The target was a DUF4442 domain-containing protein.

Target sequence: MSMNLQGIKDSLASMVPMVGTLGLEFVDLTADNATMTLPDQPAFRNHLGGPHAGAMFTLGESASGALVLANFADQLESVTPLAVSAEIQYRAVAMGAVIADANMSATRGDILTRLGEGERPEFDIHIEFTSNGRNTGNMTVRWTLKPTTP

Starting minibinder sequence: HFLNLPRSELEVTVVLDLEFYFNDDFDFDDDFDIDEVRSYAASFVEQQAQALAGAKHVHFRLRNMSEEVAEVLERFMEPLLEEEGINFSFEIEQ

In silico complex, binder last:
């Protein structure tokens, strides 16, 4: 189901104030991919001149959440999406603006099929971070859809 | 507001891949080398504390450094993480 992209962007900014504070911006959002940027800002540089580690975490978390909304916003009356685990790898040098490229390996259809069969499905969203054409790290967020009724 | 859901169930792994910071020439008797490890630890914990706040557990994996460097880094980070109230563990990786 294709979701209103602007509605998803507005929901994300409202629910995660740091999105606005950090100036995070969407490049693209589909059912399969979210691409977001963290602009280069003096206030959010680390001691080496690269992006603040917490800002990179928030960028990856936001891109991951945007993908979850793009796929499952129509399910929110019956399930609550929940991040179960995250793994982030920081590499030594991230210079300039950072691009997060988030992809979901499982399809919406497969996940909904498992949910309809009474499972509590888990799925991964993988994020690659690049800056100036170089990989600066990666992140994986594992999500589940938790039923809201007993 | 699933992005701001309570983090009490969230388990985080942070991989520090520091090949470019602490090479094989590290000298434990050199105050400058030890100070670089201390400075990195302090800066990293400060930057990460807000993002990690409330997580059930944070596992730090130390990659691409000698065991001696990793042990020193862990020693400097542990009291800082404790001060922030973060539940943590460390693993030194080859």
């Amino acid at each position: 189901m294709s979701m209103n992209l602007q509605g998803i962007k507005d929901s994300l900014a409202s629910m995660v104030p740091m999105v606005g504070t950090l100036g995070l911006e969407f490049v693209d959002l589909t059912a399969d991919n979210a691409t977001m940027t963290l602009p280069d800002q003096p206030a959010f540089r680390n001691h080496l001149g690269g992006p603040h580690a917490g800002a990179m975490f928030t960028l990856g978390e936001s891109a991951s959440g945007a993908l979850v909304l793009a796929n499952f916003a129509d399910q929110l009356e019956s399930v609550t999406p929940l991040a179960v685990s995250a793994e982030i790898q920081y590499r030594a040098v991230a210079m300039g603006a950072v691009i997060a490229d988030a992809n979901m390996s499982a399809t919406r259809g497969d996940i909904l099929t498992r949910l309809g069969e009474g499972e509590r499905p888990e799925f991964d969203i993988h994020i690659e971070f690049t800056s100036n054409g170089r990989n600066t790290g990666n992140m994986t967020v594992r999500w589940t859809l938790k039923p809201t009724t007993p | 507001h699933f992005l701001n859901l309570p983090r009490s169930e969230l388990e985080v792994t942070v991989v520090l891949d520091l090949e470019f910071y602490f090479n094989d020439d590290f000298d434990f008797d050199d105050d400058f080398d030890i100070d670089e490890v201390r400075s990195y630890a302090a800066s990293f914990v400060e930057q990460q504390a807000q993002a990690l706040a409330g997580a059930k557990h944070v596992h730090f994996r130390l990659r691409n450094m000698s065991e001696e460097v990793a042990e020193v880094l862990e020693r400097f980070m542990e009291p800082l993480l404790e001060e922030e109230g973060i539940n943590f563990s460390f693993e030194i990786e080859q």

The structures and binding effects reported here, however plausible, were computed and not measured.

## Candidate 1

The binder received E to D at position 11 and Q to K at position 47. Strand residue E11 had made backbone hydrogen bonds with target V84 and A86, while helical Q47 had touched target N46, H52, A53 and G54. The modeled complex suggested that the pair did not change binding, so the starting design remained the parent.

D11 kept the backbone pairing, which probably depended little on its side chain. K47 touched only target H52, but a new hydrogen bond from binder Q48 to the backbone of target G54 may have compensated.

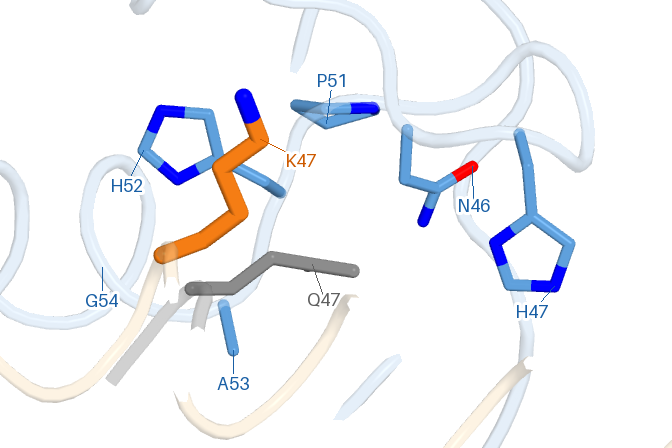
Q to K at position 47 near target N46, H52, A53 and G54, with the old side chain gray, the new one orange and target residues blue. The close-ups each come from a single predicted structure, whose polar contacts are dashed; the text follows the consensus of the predictions, so the two can differ.

## Candidate 2

The substitutions were F to V at position 2, R to N at position 7 and T to N at position 13. In the binder's N-terminal loop, F2 had rested against target G65, L69 and W143, and R7 had formed a salt bridge with target E61. Strand residue T13 had paired with target A86 and I88. Together the changes seemed to diminish predicted affinity and were dropped.

V2 shifted to target M15 and L76, N7 hydrogen-bonded to the backbone of target A83, and N13 kept the pairing. Losing the aromatic ring or the charge pair could have been responsible.

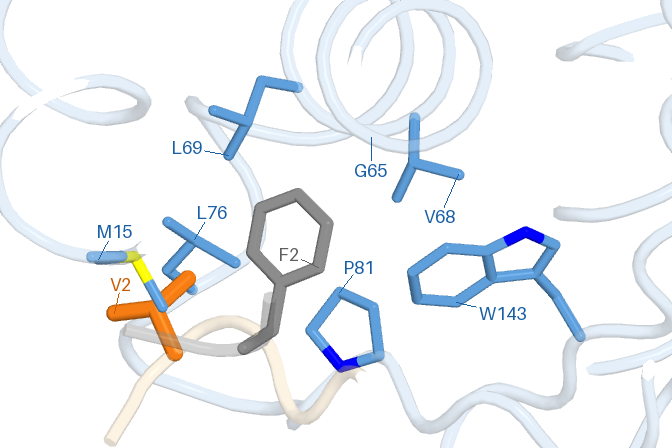
F to V at position 2, with target M15, G65, L69, L76 and W143.

## Candidate 3

L to Q at position 3 came with Y to W at position 21. Loop residue L3 had contacted target L12 and V16, and helical Y21 had touched target L48 and hydrogen-bonded to the backbone of target A92. In the model, this variant looked like a worse binder than the parent.

Q3 only grazed target M15, and W21 kept target L48 but lost A92. A polar amide probably suited the hydrophobic patch poorly, and tryptophan lacked the tyrosine hydroxyl. Either could have mattered.

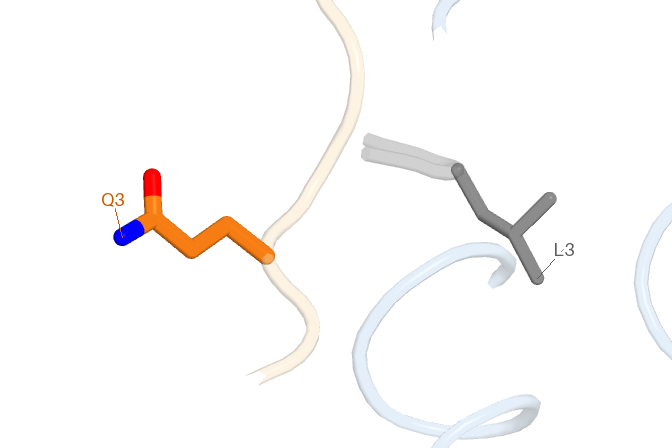
L to Q at position 3, with the parent overlaid on the new pose.

## Candidate 4

The loop received F to I at position 2 and L to Q at position 10. F2 had lain against target G65, L69 and W143, and L10 against target A83 and S85. The computed effect on binding was detrimental, and the parent stayed.

I2 touched target M15, L69 and L76, Q10 kept only target S85, and binder L5 lost target L82. Poorer hydrophobic packing along the loop was a plausible cause.

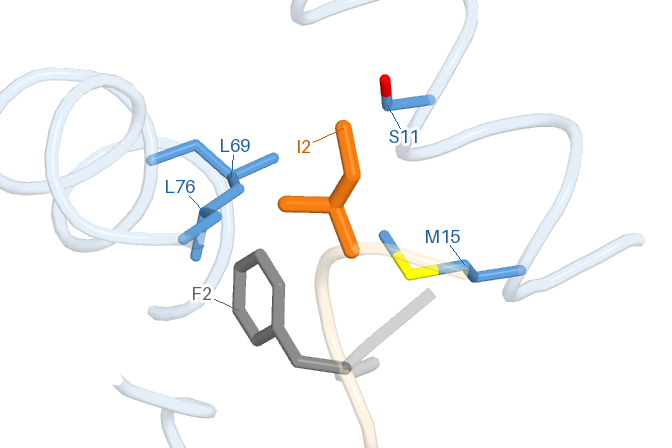
F to I at position 2, parent overlaid, with target S11, M15, L69 and L76.

## Candidate 5

The binder's second helix received Y to F at position 40 and Q to N at position 47. Y40 had only brushed target H47, whereas Q47 had contacted target N46, H52, A53 and G54. Once both were made, the predicted interaction was strengthened, and this candidate became the parent.

F40 remained peripheral. N47 hydrogen-bonded to target H52 and kept the backbone bond with target G54, to which binder Q48 now also bonded. The shorter amide may have seated the helix better, although neither substitution was tested alone.

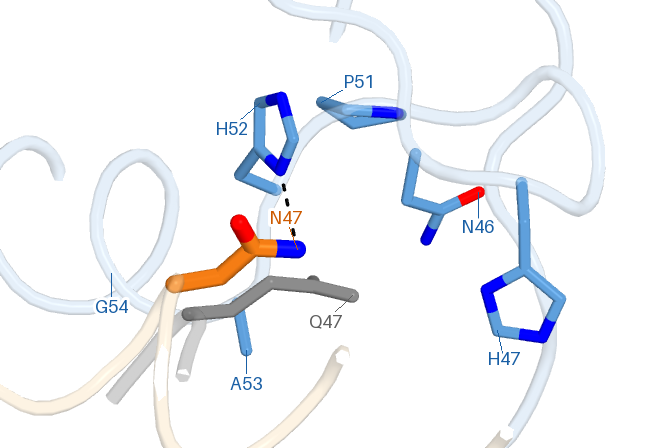
Q to N at position 47, with target N46, H52, A53 and G54.

## Candidate 6

This candidate combined F to L at position 2, E to Q at position 11 and V to I at position 15. In the parent, F2 had touched target L12, V16, G65 and L69. E11 had paired with target V84 and A86, and V15 with target I88 and Y90. The modeled complex suggested no change in binding, and the parent was retained.

L2 kept only target L69, Q11 paired as before, and I15 lost the backbone bond to target Y90. Position 11 again appeared to work through its main chain.

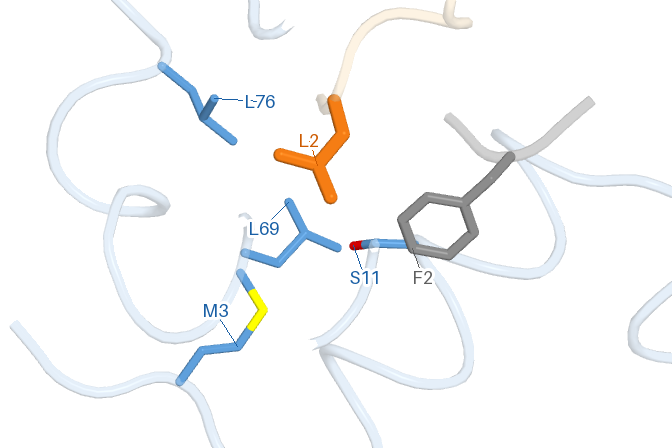
F to L at position 2, parent overlaid, with target M3, S11, L69 and L76.

## Candidate 7

The loop received R to Y at position 7 and E to V at position 9. R7 had formed the salt bridge with target E61, and E9 had scarcely reached target V84. The pair seemed to lower predicted affinity and was not kept.

Y7 still touched and hydrogen-bonded to target E61, V9 met target S85, and binder F2 lost target L69. A neutral hydrogen bond may have been a poor replacement for a charge pair.

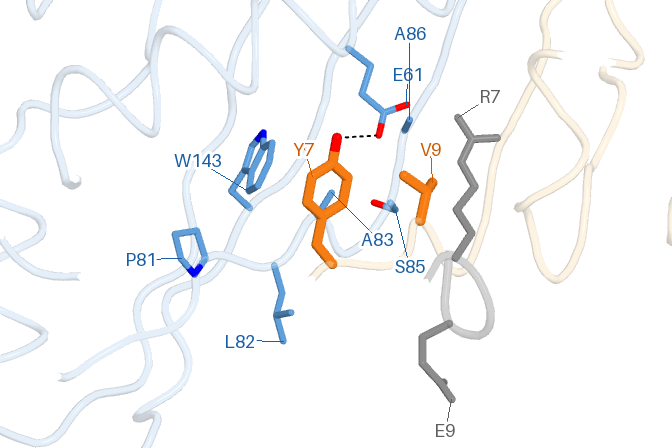
R to Y at position 7 and E to V at position 9, parent overlaid, with target E61, A83 and S85.

## Candidate 8

L to M at position 10 accompanied V to I at position 15. L10 had covered target A83, V84 and S85, while V15 had touched target E87 and Q89 and paired with I88 and Y90. As modeled, the variant looked like a worse binder than the parent.

M10 kept the same partners. I15 again lacked the bond to target Y90, and binder Q48 lost its bond to target G54. Since I15 had been tolerated in candidate 6, the contacts gave no clear explanation.

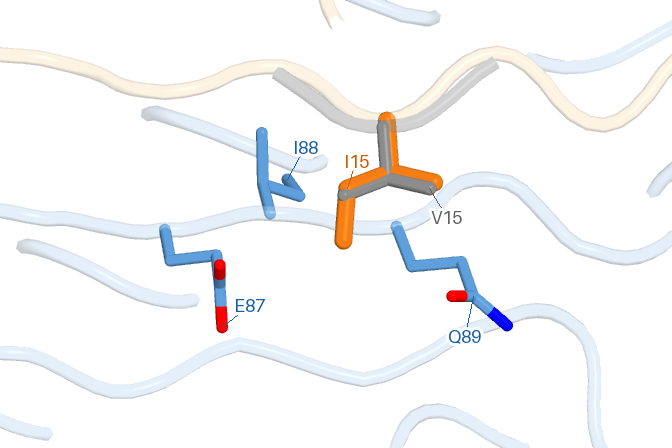
V to I at position 15, with target E87, I88 and Q89.

## Candidate 9

The substitutions were R to N at position 7, N to K at position 47 and R to N at position 61. R7 and second-strand R61 had formed salt bridges with target E61 and E87, respectively, and N47 had bonded to target H52 and G54. The predicted effect on binding was strongly detrimental, and none was kept.

N7 bonded to the backbone of target A83, K47 hardly reached target G54, and N61 had no stable contact. Removing the charge pairs while loosening the helix contact probably added up.

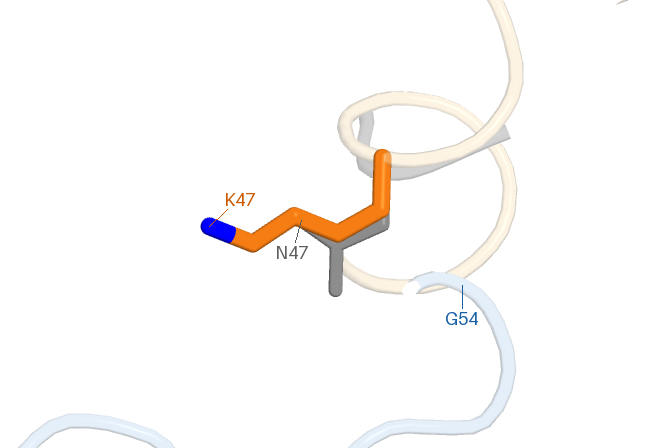
N to K at position 47, parent overlaid, with target G54.

## Candidate 10

The binder received V to D at position 15, Q to L at position 48 and L to F at position 73. V15 had lain against target E87 and Q89, and Q48 had touched target A53 and hydrogen-bonded to G54 and Y90. L73, in the third helix, had no lasting target contact. With these made, the modeled interaction was preserved, and the parent stayed.

D15 kept its backbone pairing despite the like charge of target E87, L48 retained only target A53, and F73 stayed off the interface. The polar bonds of binder Q48 appeared dispensable here.

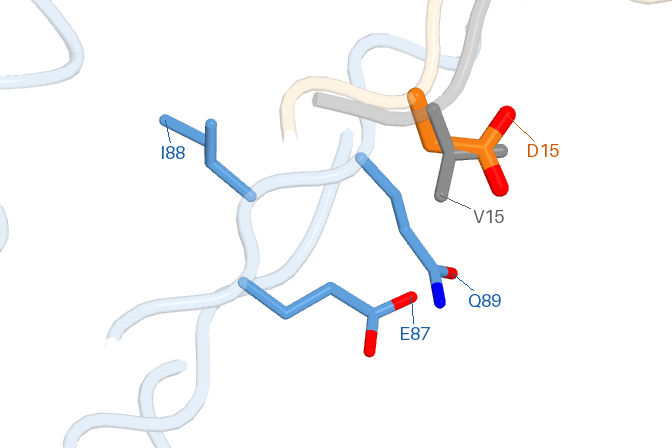
V to D at position 15, with target E87, I88 and Q89.

## Candidate 11

This candidate carried V to A at position 12, N to H at position 47 and R to E at position 61. Strand residue V12 had leaned on target F57, N47 had bonded to target H52 and G54, and R61 had formed a salt bridge with target E87. The modeled complex suggested much looser binding than the parent's.

A12 lost target F57, and binder H47 kept target H52 but not G54. Binder E61 put a negative charge beside target E87. Lost packing and repulsion were both plausible contributors.

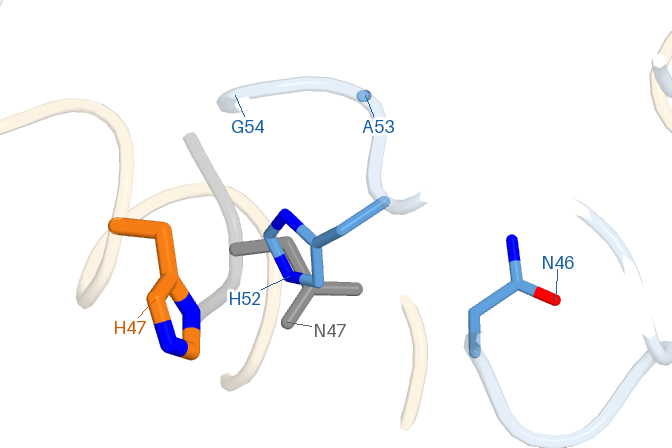
N to H at position 47, with target N46, H52, A53 and G54.

## Candidate 12

The first strand received T to D at position 13 and V to T at position 14. T13 had paired with target A86 and I88 and touched E87, while V14 had nestled against target I88 and Y90. The substitutions seemed to diminish predicted affinity sharply and were dropped.

The binder could not be placed reliably, so its new contacts were unknown. Aspartate, a poor strand former, may have been repelled by target E87, and threonine would have brought a hydroxyl into a hydrophobic contact.

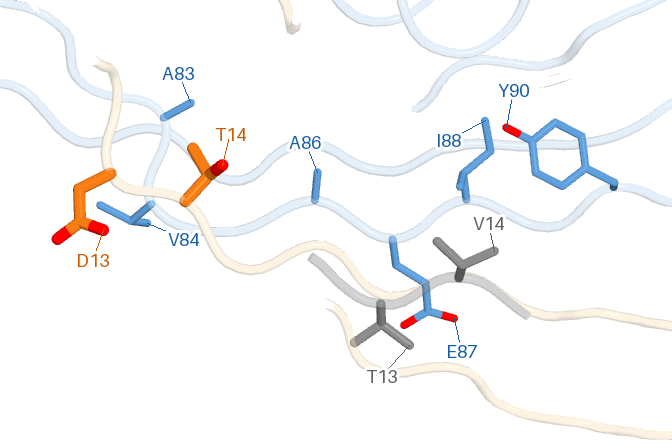
T to D at position 13 and V to T at position 14, laid onto the parent's pose, with target A86, E87, I88 and Y90.

## Candidate 13

The substitutions were V to H at position 15, Q to V at position 48 and R to E at position 63. V15 had touched target E87 and Q89, Q48 had contacted target A53, G54 and Y90, and second-strand R63 had hydrogen-bonded to target Q89. In the prediction, this variant looked like a better binder than the parent and replaced it.

H15 gained a hydrogen bond to target E87 but lost the backbone bond to target Y90. V48 rested on target A53, and E63 still bonded to target Q89. Histidine may have suited this polar face of the strand, though its share was not isolated. The gain came even though binder R61 lost its salt bridge.

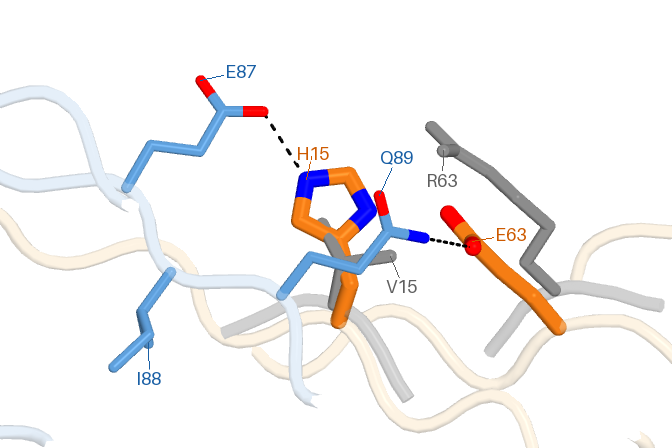
V to H at position 15 and R to E at position 63, with target E87, I88 and Q89.

## Candidate 14

The loop received H to S at position 1, E to D at position 9 and L to M at position 10. H1 had skimmed target M15, E9 had formed a salt bridge with target K146, and L10 had covered target A83 through S85. The computed effect on binding was neutral, and the parent stayed.

S1 made no stable contact and D9 lost the salt bridge, while M10 extended to target A86. Either the bridge contributed little or the added packing may have offset its loss.

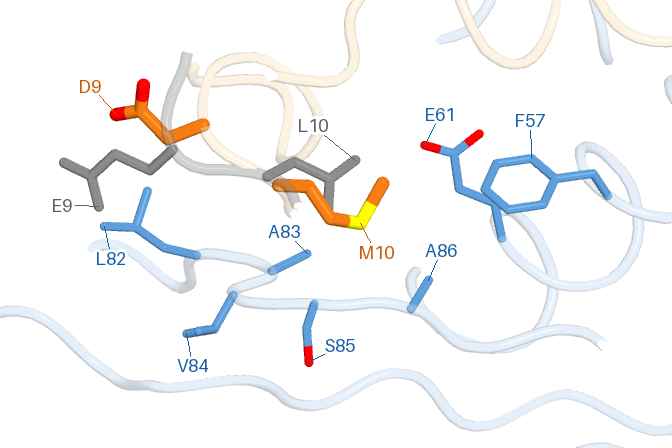
L to M at position 10 and E to D at position 9, with target A83, V84, S85 and A86.

## Candidate 15

F to L at position 2 came with A to P at position 53. F2 had touched target G65, and binder A53, in a loop, had no persistent target contact. Once both were made, the predicted interaction was undermined, and neither was kept.

L2 moved to target S11 and L69, and P53 stayed off the interface. Binder N47 lost its backbone bond to target G54, and binder V48 lost target A53. Because L2 had been tolerated in candidate 6, proline disturbing the adjacent helix was a reasonable but unproven explanation.

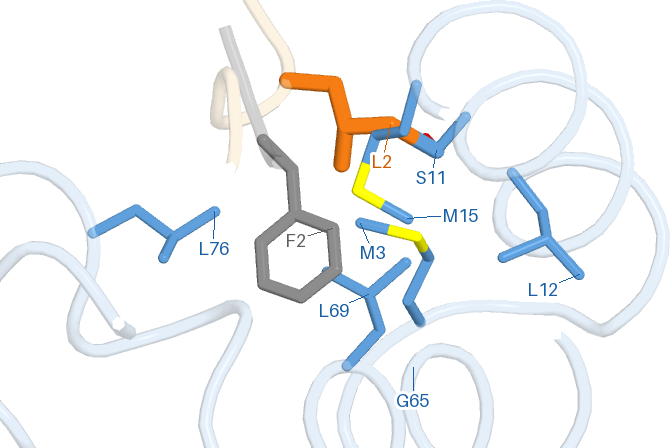
F to L at position 2, with target S11, G65 and L69.

## Candidate 16

The binder received D to N at position 17, in the first strand, and E to Q at position 36, in the second helix. Neither residue had consistently touched the target in the parent. The modeled complex suggested unchanged binding, and the parent was retained.

Neither amide gained a contact, so these charges probably mattered little to the interface.

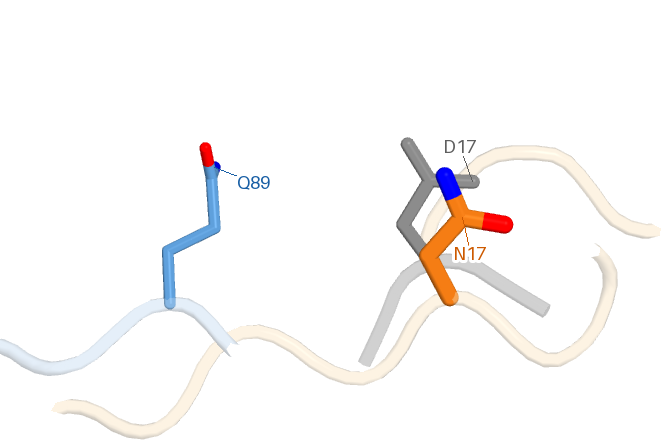
D to N at position 17, with target Q89.

## Candidate 17

The substitutions were E to Y at position 9, T to P at position 13 and H to D at position 15. E9 had formed the salt bridge with target K146, T13 had paired with target A86 and I88, and H15 had bonded to target E87 and I88. The set seemed to diminish predicted affinity greatly and was dropped.

The binder adopted a different pose, with Y9 and P13 lacking stable contacts and D15 just brushing target V84. Proline has no backbone amide hydrogen and probably broke the strand pairing, though the other substitutions may have contributed.

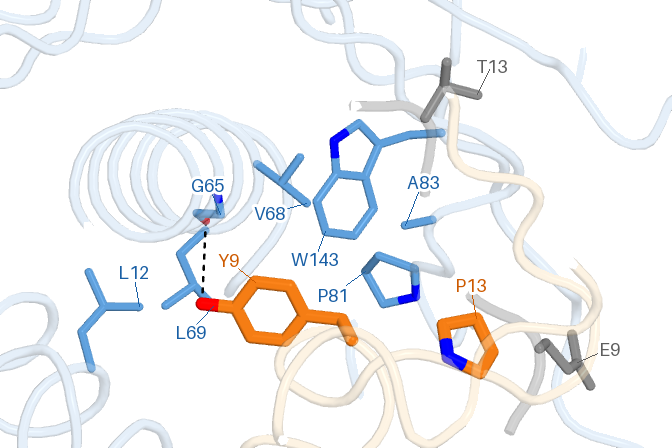
E to Y at position 9 and T to P at position 13, parent overlaid, with target G65, L69, P81 and W143.

## The resulting design

Candidate 13 was the best overall and was predicted to bind better than the start, with a confidently modeled interface. It carried V to H at position 15, Y to F at position 40, Q to N at position 47, Q to V at position 48 and R to E at position 63.

Final sequence: HFLNLPRSELEVTVHLDLEFYFNDDFDFDDDFDIDEVRSFAASFVENVAQALAGAKHVHFRLENMSEEVAEVLERFMEPLLEEEGINFSFEIEQ

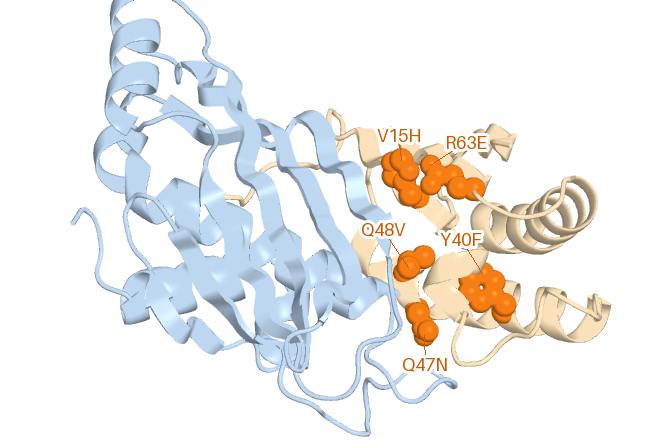
The whole final complex, with the target pale blue, the binder pale orange and side chains that differ from the start as orange spheres.

The predictions favored a binder strand, positions 11 to 15, paired through its backbone with target V84, A86 and I88. Position 11 tolerated similar polar side chains. The best design kept hydrophobic valines at 12 and 14 against target F57, I88 and Y90, and a strand-friendly threonine at 13. Its H15 and E63 offered hydrogen bonds to target E87 and Q89.

On the binder's second helix, the favored arrangement had aromatic F44 against target A53 and Y90, a short amide at 47 beside target H52 and G54, and a compact hydrophobic residue at 48. In the N-terminal loop, the predictions favored arginine at 7 facing target E61 and hydrophobic residues at 2, 3 and 10.

The largest predicted losses accompanied proline or aspartate at binder position 13, a smaller residue at 12, a polar one at 14, or replacement of N47 together with R61. Every candidate combined substitutions, so these preferences remained inferences about individual positions.